Side-chain preferences of a nanobody directed at an HxlR family regulator

The target is an HxlR family transcriptional regulator from Actinomycetes, possibly one domain of it. Its site is largely helical, with hydrophobic side chains bordered by charged ones.

Target sequence: MSPVIQVPVTRADRDTCDVSGVLSRVGEKWSVLILALLAERPYGFNELDRAVEGLSRRILTRTLRLLEADGLIEREVTETPARVEYRITGLGRSLLPLVLAIGRWAVEHAGEIAAAQARFTDAGRASHEG

Starting nanobody: EVQLVESGGGLVQPGGSLRLSCAASGRTSSIKSMAWFRQAPGQEREFVAGINLKSGDILYADSVRGRFTNSRDNSKNTLYLQMNSLRAEDTAVYYCAALFLSFRRPLRRAILYSYWGQGTLVTVSS

In silico complex, binder last:
């Protein structure tokens, strides 16, 4: 049995494969939330800002830029009236079920993960109180 | 693990009423929204009504607004769908679904929901 990606990964492998950027999107909370919203319908910037609790405009701008750069969303500009909307691409739609599955895994194992984190923190403390 | 179990489906005449229940069990604190979807033969799953569990915001499909009411019992982790003035086009298998992503309003797309019940059949026929 072997994994899909063999290790070690050489520098040449990294240069010819654009996987690292997409994997960052998969693990990034704001990217998942934005993709989920855009799967419903196109949204303007202010609509996205209002739809997600705790999402700053600075982070939203960065997230949208990264998603657009990876081809997962596209930016549409109209001129009458002047406005900008974002929409999910076919590529973005194909990725979305995968990222949702990872999120579900994390939710299902949250207790085990929290317990492991607590043990790690306690083991790292200088005092024995932890 | 979240489990959703629907109940309350059945046969009813046009103009009649039914009340569907969805009992959630397991790691229910992970659920951020719940919704009802329905699927008629040969059709895709259609959003019916949803509720965001933190904000309490409720969203209805236009086709059921004014006839269907979402409510829930927080103490029992149960979502209800009161269906009044039923019509033949309401005939479908009704599914309860749950979403773990946190938004201010429920989402309408079935693909976004991670947990699903087995469904309960509602037949409206004269």
């Amino acid at each position: 049995m072997s994994p899909v990606i063999q290790v070690p990964v050489t520098r040449a492998d990294r240069d010819t494969c654009d996987v690292s950027g997409v994997l960052s999107r998969v693990g990034e909370k704001w990217s998942v939330l934005i993709l989920a919203l855009l799967a419903e319908r196109p949204y303007g910037f202010n609509e996205l800002d209002r739809a997600v609790e705790g999402l700053s405009r600075r982070i939203l701008t960065r997230t949208l830029r990264l998603l657009e750069a990876d081809g997962l969303i596209e930016r549409e500009v109209t001129e009458t009236p002047a406005r900008v909307e974002y929409r999910i691409t076919g590529l973005g739609r194909s990725l979305l079920p995968l990222v949702l599955a990872i999120g579900r895994w994390a939710v299902e194992h949250a207790g085990e993960i929290a317990a492991a984190q607590a043990r790690f923190t306690d083991a790292g403390r200088a005092s024995h109180e932890g | 693990e979240v489990q959703l179990v629907e109940s309350g489906g059945g046969l009813v005449q046009p103009g009649g009423s039914l009340r569907l229940s969805c009992a959630a069990s397991g790691r229910t604190s992970s659920i951020k929204s719940m919704a009802w979807f329905r699927q008629a033969p040969g059709q895709e799953r259609e959003f019916v009504a949803g509720i965001n569990l933190k904000s309490g915001d409720i969203l209805y499909a236009d086709s059921v607004r004014g006839r269907f009411t979402n409510s829930r019992d927080n103490s029992k982790n149960t979502l209800y769908l009161q269906m009044n003035s039923l019509r033949a086009e309401d005939t479908a298998v009704y599914y309860c679904a749950a979403l773990f992503l946190s938004f201010r309003r429920p989402l309408r797309r079935a693909i976004l929901y991670s947990y699903w019940g087995q469904g309960t059949l509602v037949t409206v026929s004269s």

All structures and binding outcomes here are computed, and none is measured experimentally. Numbering runs sequentially along each chain, without an antibody scheme. The 126-residue binder meets the target mainly through its CDR3 loop, and each round mutates the parent, the best binder so far.

1. The mutations p.Arg109Lys and p.Leu112Tyr alter CDR3, where the arginine contacts target Ala39 and Glu40 and the leucine rests on target Ala36 and Leu96. For this pair, the predicted binding verdict is unfavorable. The variant has no reliable pose. Tyrosine may be too bulky for the leucine's place, although neither change is isolated.

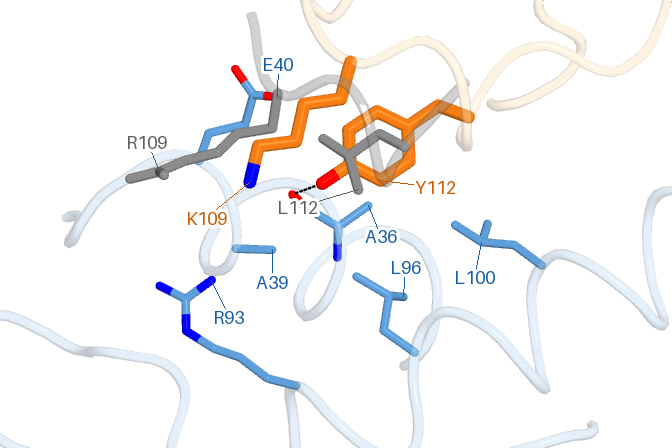
Mutations p.Arg109Lys and p.Leu112Tyr (old side chains gray, new orange) beside target Ala36, Glu40 and Leu96 (blue). Only one of the repeated predictions is pictured each time, with dashes for its possible hydrogen bonds; the text counts only contacts that most of the models share.

2. In p.Arg27Asn and p.Arg104Lys, the first arginine, in CDR1, grazes target Val107, Glu108, Ala110 and Gly111; the second, in CDR3, hydrogen-bonds to target Arg50 and Ala51. The variant is predicted to bind better and becomes the parent. Binder Asn27 brushes only target Val107, the lysine keeps the bond to the target Arg50 backbone, and binder Arg105 gains a salt bridge to target Glu40 and a hydrogen bond to target Tyr43. This loop adjustment may explain the gain, despite bringing binder Arg105 near target Arg41.

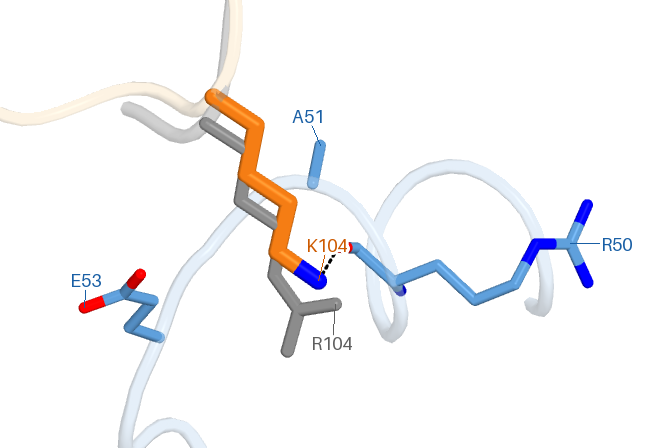
Mutation p.Arg104Lys with target Arg50, Ala51 and Glu53.

3. Next, p.Ser114Arg and p.Tyr115Phe change two CDR3 residues lying against target Arg104, the tyrosine also reaching target Glu108. The predicted effect is that binding gets much weaker. No dependable complex emerges, plausibly because the new arginine is repelled by the target's.

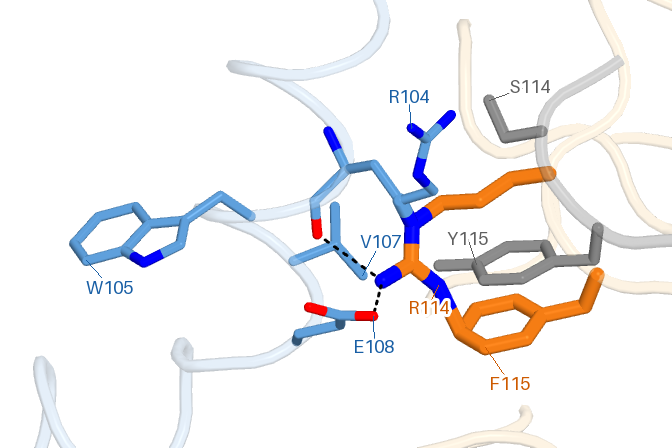
Mutations p.Ser114Arg and p.Tyr115Phe with target Arg104, Val107 and Glu108.

4. The pair p.Phe100Gln and p.Tyr115Asn replaces CDR3 rings that together cover target Gly103, Arg104, Val107 and Glu108. Relative to the parent, modelled binding deteriorates. The binder's placement becomes uncertain; polar amides probably cover this helix less well than broad aromatic faces.

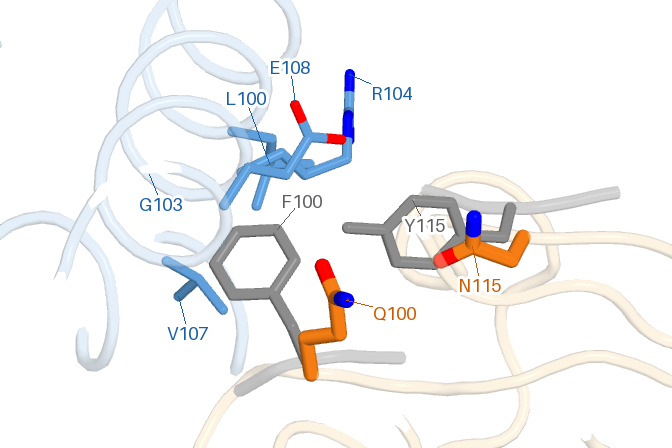
Mutations p.Phe100Gln and p.Tyr115Asn with target Gly103, Arg104 and Val107.

5. With p.Leu107Arg and p.Leu112Arg, CDR3 loses leucines touching target Glu40 and Ala36, respectively. Given these mutations, the variant is expected to fall far short of the parent. It finds no settled pose. Arginine could in principle pair with the glutamate, but burying a charge at binder position 112 is probably costly.

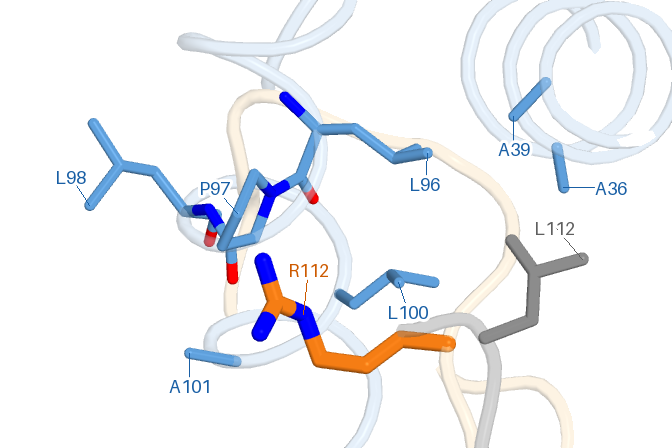
Mutation p.Leu112Arg, overlaid on the parent's pose, with target Ala36, Leu96 and Leu100.

6. The mutations p.Phe103Tyr and p.Ser114Asp affect a CDR3 ring seated on target Leu33, Ala36 and Leu37, and a serine whose backbone hydrogen-bonds to target Arg104. The computed verdict on binding is strongly unfavorable. No trustworthy arrangement results. A hydroxyl may suit the hydrophobic patch poorly, but the aspartate could equally be responsible.

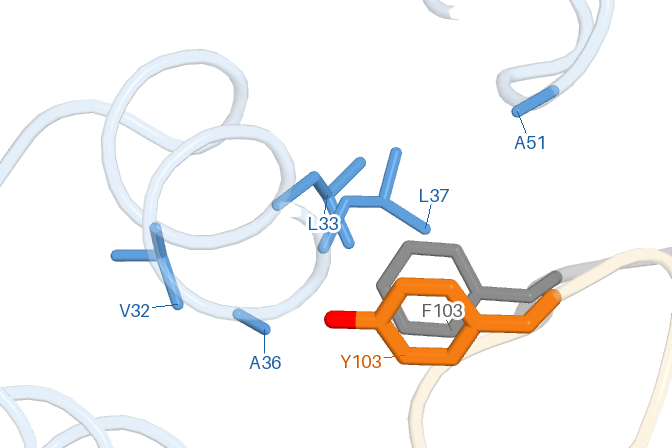
Mutation p.Phe103Tyr, overlaid on the parent's pose, with target Leu33, Ala36 and Leu37.

7. Both p.Leu107Tyr and p.Arg108Tyr alter residues holding target Glu40, the leucine by packing and the arginine through its backbone. The variant is predicted to bind far worse. Its contacts cannot be assigned reliably; adjacent rings might distort this stretch of CDR3.

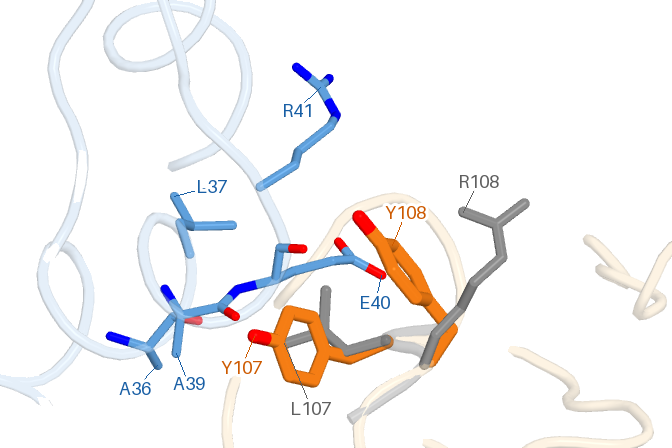
Mutations p.Leu107Tyr and p.Arg108Tyr, overlaid on the parent's pose, with target Glu40 and Arg41.

8. The reversion p.Asn27Arg accompanies p.Arg109Asp. The asparagine skims target Val107, while binder Arg109 contacts target Ala39 and Glu40, near the like charge of target Arg93. The expected effect is that binding gets neither stronger nor weaker, so the parent stays. The restored arginine touches only lightly, and the aspartate trades the old contacts for a salt bridge with target Arg93, perhaps an even exchange.

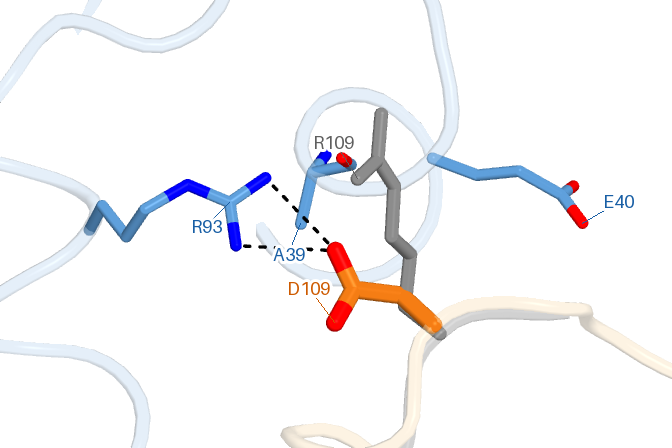
Mutation p.Arg109Asp with target Ala39, Glu40 and Arg93.

9. The pair p.Asn27Ser and p.Phe103Trp changes the light contact with target Val107 and the ring on target Leu33, Ala36 and Leu37. Against the parent, predicted binding deteriorates sharply. No convincing pose remains. Crowding by tryptophan seems the likelier cause, since the asparagine is peripheral.

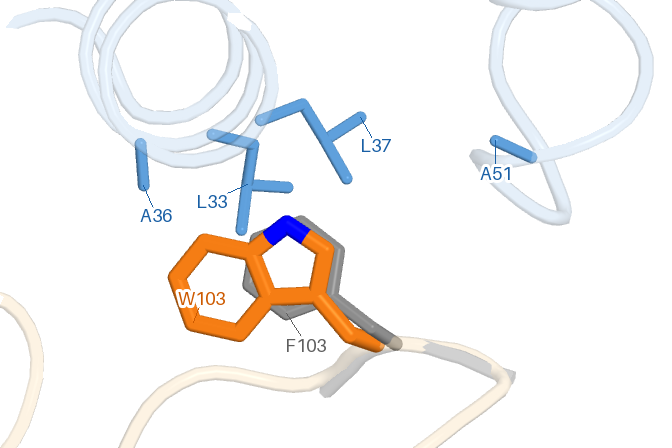
Mutation p.Phe103Trp with target Leu33, Ala36 and Leu37.

10. Alone, p.Leu101Asn replaces a CDR3 leucine nestled against target Leu33 and Leu100. Given this change, binding is expected to fall well below the parent's. The complex is no longer well defined. Because asparagine is similar in size but polar, lost hydrophobic contact is the probable reason.

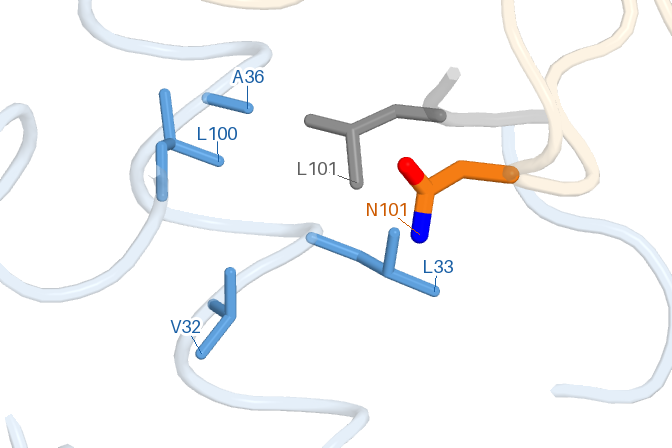
Mutation p.Leu101Asn with target Leu33 and Leu100.

11. The mutation p.Tyr115Trp enlarges the ring lying on target Arg104 and Glu108. Here the predicted verdict is strongly favorable, and the variant becomes the parent. Tryptophan covers target Arg104 and Val107 and hydrogen-bonds to target Glu108. Elsewhere, target Glu40 loses its salt bridge with binder Arg105 but gains a bond to the backbone of binder Arg109. The indole probably suits this helix by combining a wide face with a hydrogen-bond donor.

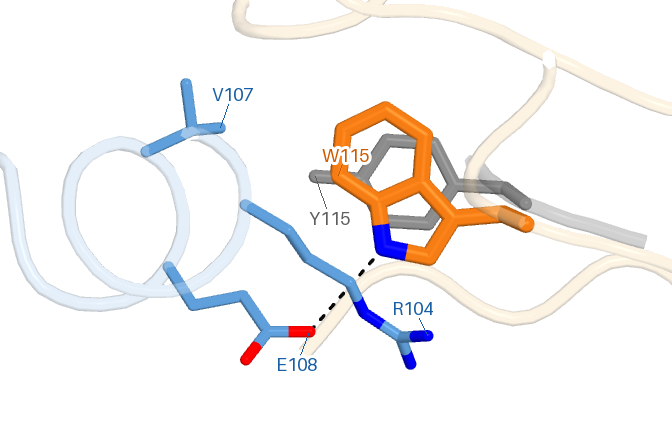
Mutation p.Tyr115Trp with target Arg104, Val107 and Glu108.

12. Together, p.Lys54Tyr and p.Trp115His replace a CDR2 lysine paired with target Glu53 and the indole on target Arg104, Val107 and Glu108. As modelled, the variant binds far worse. Tyrosine makes no lasting contact, histidine merely grazes target Glu108, and binder Phe100 loses some packing. The lost salt bridge and smaller ring may both contribute.

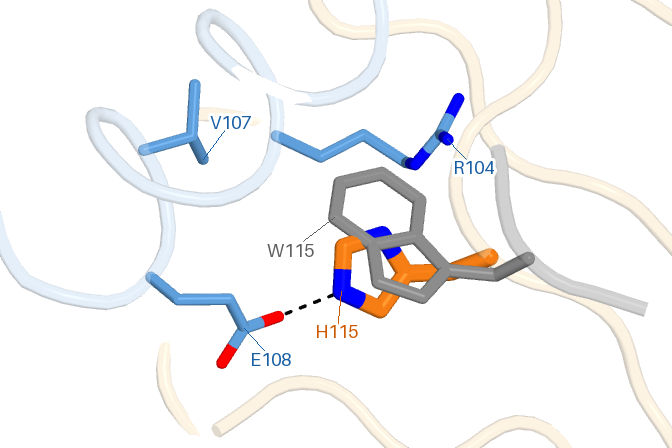
Mutation p.Trp115His with target Arg104, Val107 and Glu108.

13. In p.Leu112Trp, the outgoing leucine sits against target Ala36, Glu40 and Leu96. The predicted effect is that binding gets much weaker. The binder cannot be placed with confidence. Taken with the tyrosine and arginine variants, this suggests a space too tight for larger side chains.

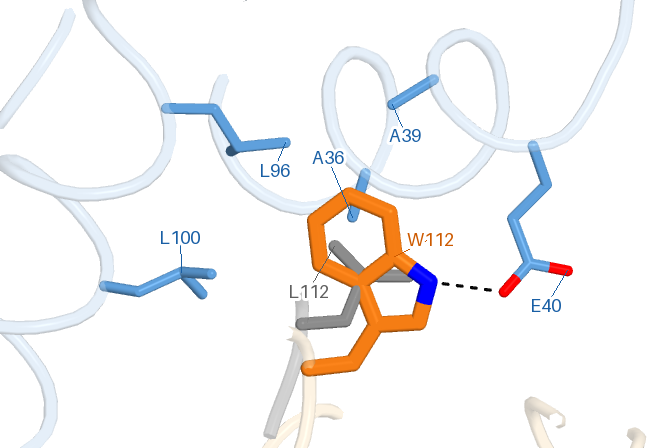
Mutation p.Leu112Trp with target Ala36, Glu40 and Leu96.

14. The mutation p.Phe100Trp expands the ring spanning target Leu100, Gly103, Arg104 and Val107. Relative to the parent, which is retained, computed binding is about unchanged. Tryptophan keeps these contacts, suggesting room for either ring, and adds a hydrogen bond to the target Leu100 backbone. The contacts do not explain why this brings no gain.

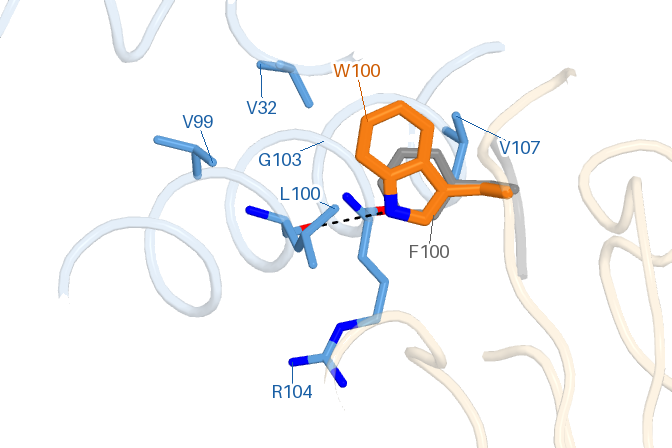
Mutation p.Phe100Trp with target Leu100, Gly103, Arg104 and Val107.

15. On its own, p.Ser114Asp changes the serine that touches target Arg104 and bonds to it through the backbone. Given this mutation, the variant is expected to fall far short of the parent. No reliable pose forms despite the complementary charge, so this change could suffice to explain round 6. Since arginine also fares poorly here in a pair, the position may need a small, neutral residue.

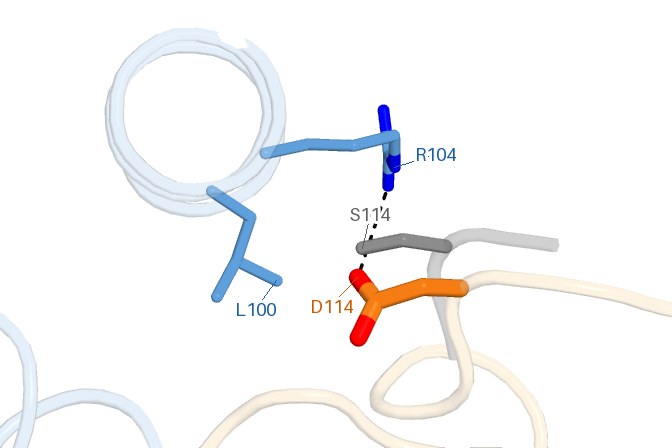
Mutation p.Ser114Asp with target Leu100 and Arg104.

16. The mutations p.Ser102Asp and p.Phe103Leu replace a CDR3 serine without stable target contact and the ring on target Leu33, Ala36 and Leu37. The predicted binding verdict is favorable, and both are kept. Aspartate brushes target Leu33, leucine retains target Leu33 and Leu37, and the backbone of binder Arg109 loses its bond to target Glu40. A smaller hydrophobe may fit more easily, but the contacts offer no clear explanation and neither mutation is isolated.

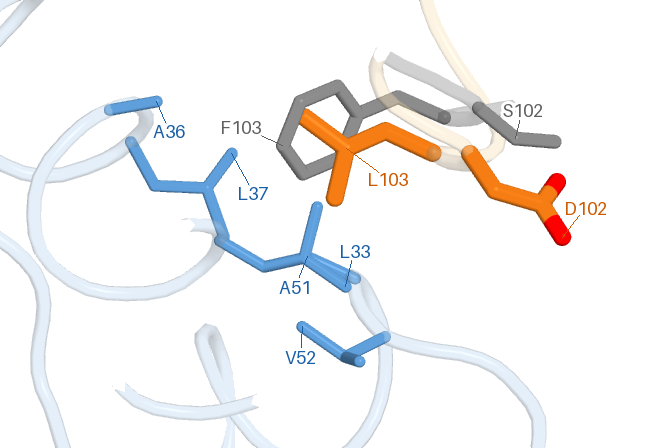
Mutations p.Ser102Asp and p.Phe103Leu with target Leu33, Ala36 and Leu37.

The best design carries p.Arg27Asn, p.Ser102Asp, p.Phe103Leu, p.Arg104Lys and p.Tyr115Trp. It is predicted to bind far better than the starting nanobody, with moderate confidence in its interface.

Final sequence: EVQLVESGGGLVQPGGSLRLSCAASGNTSSIKSMAWFRQAPGQEREFVAGINLKSGDILYADSVRGRFTNSRDNSKNTLYLQMNSLRAEDTAVYYCAALFLDLKRPLRRAILYSWWGQGTLVTVSS

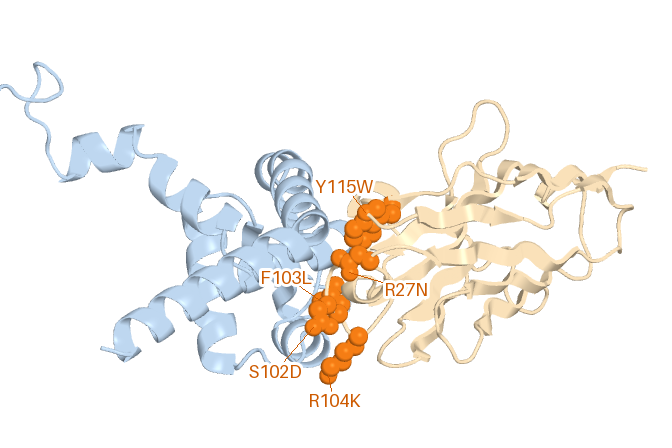
The final complex, with the target pale blue, the binder pale orange and mutated side chains as orange spheres.

The predictions favor a CDR3 that presents aromatic faces to the target helix around Arg104 and Val107: phenylalanine or tryptophan at binder position 100, and tryptophan at 115, the only gain traced to a single mutation. They favor leucines at binder positions 101, 103 and 112, against target Leu33, Ala36, Leu37, Leu96 and Leu100, and a small, neutral serine at binder position 114. Around this core, the best design keeps binder Lys54 paired with target Glu53, binder Lys104 bonded to target Arg50, and binder residues 107 to 109 on target Glu40, though these are tested only in paired mutations. In the binder, the predictions argue most directly against a polar residue at 101, added bulk at 112 and an acid at 114, and more tentatively against larger rings at 103 or smaller side chains at 115.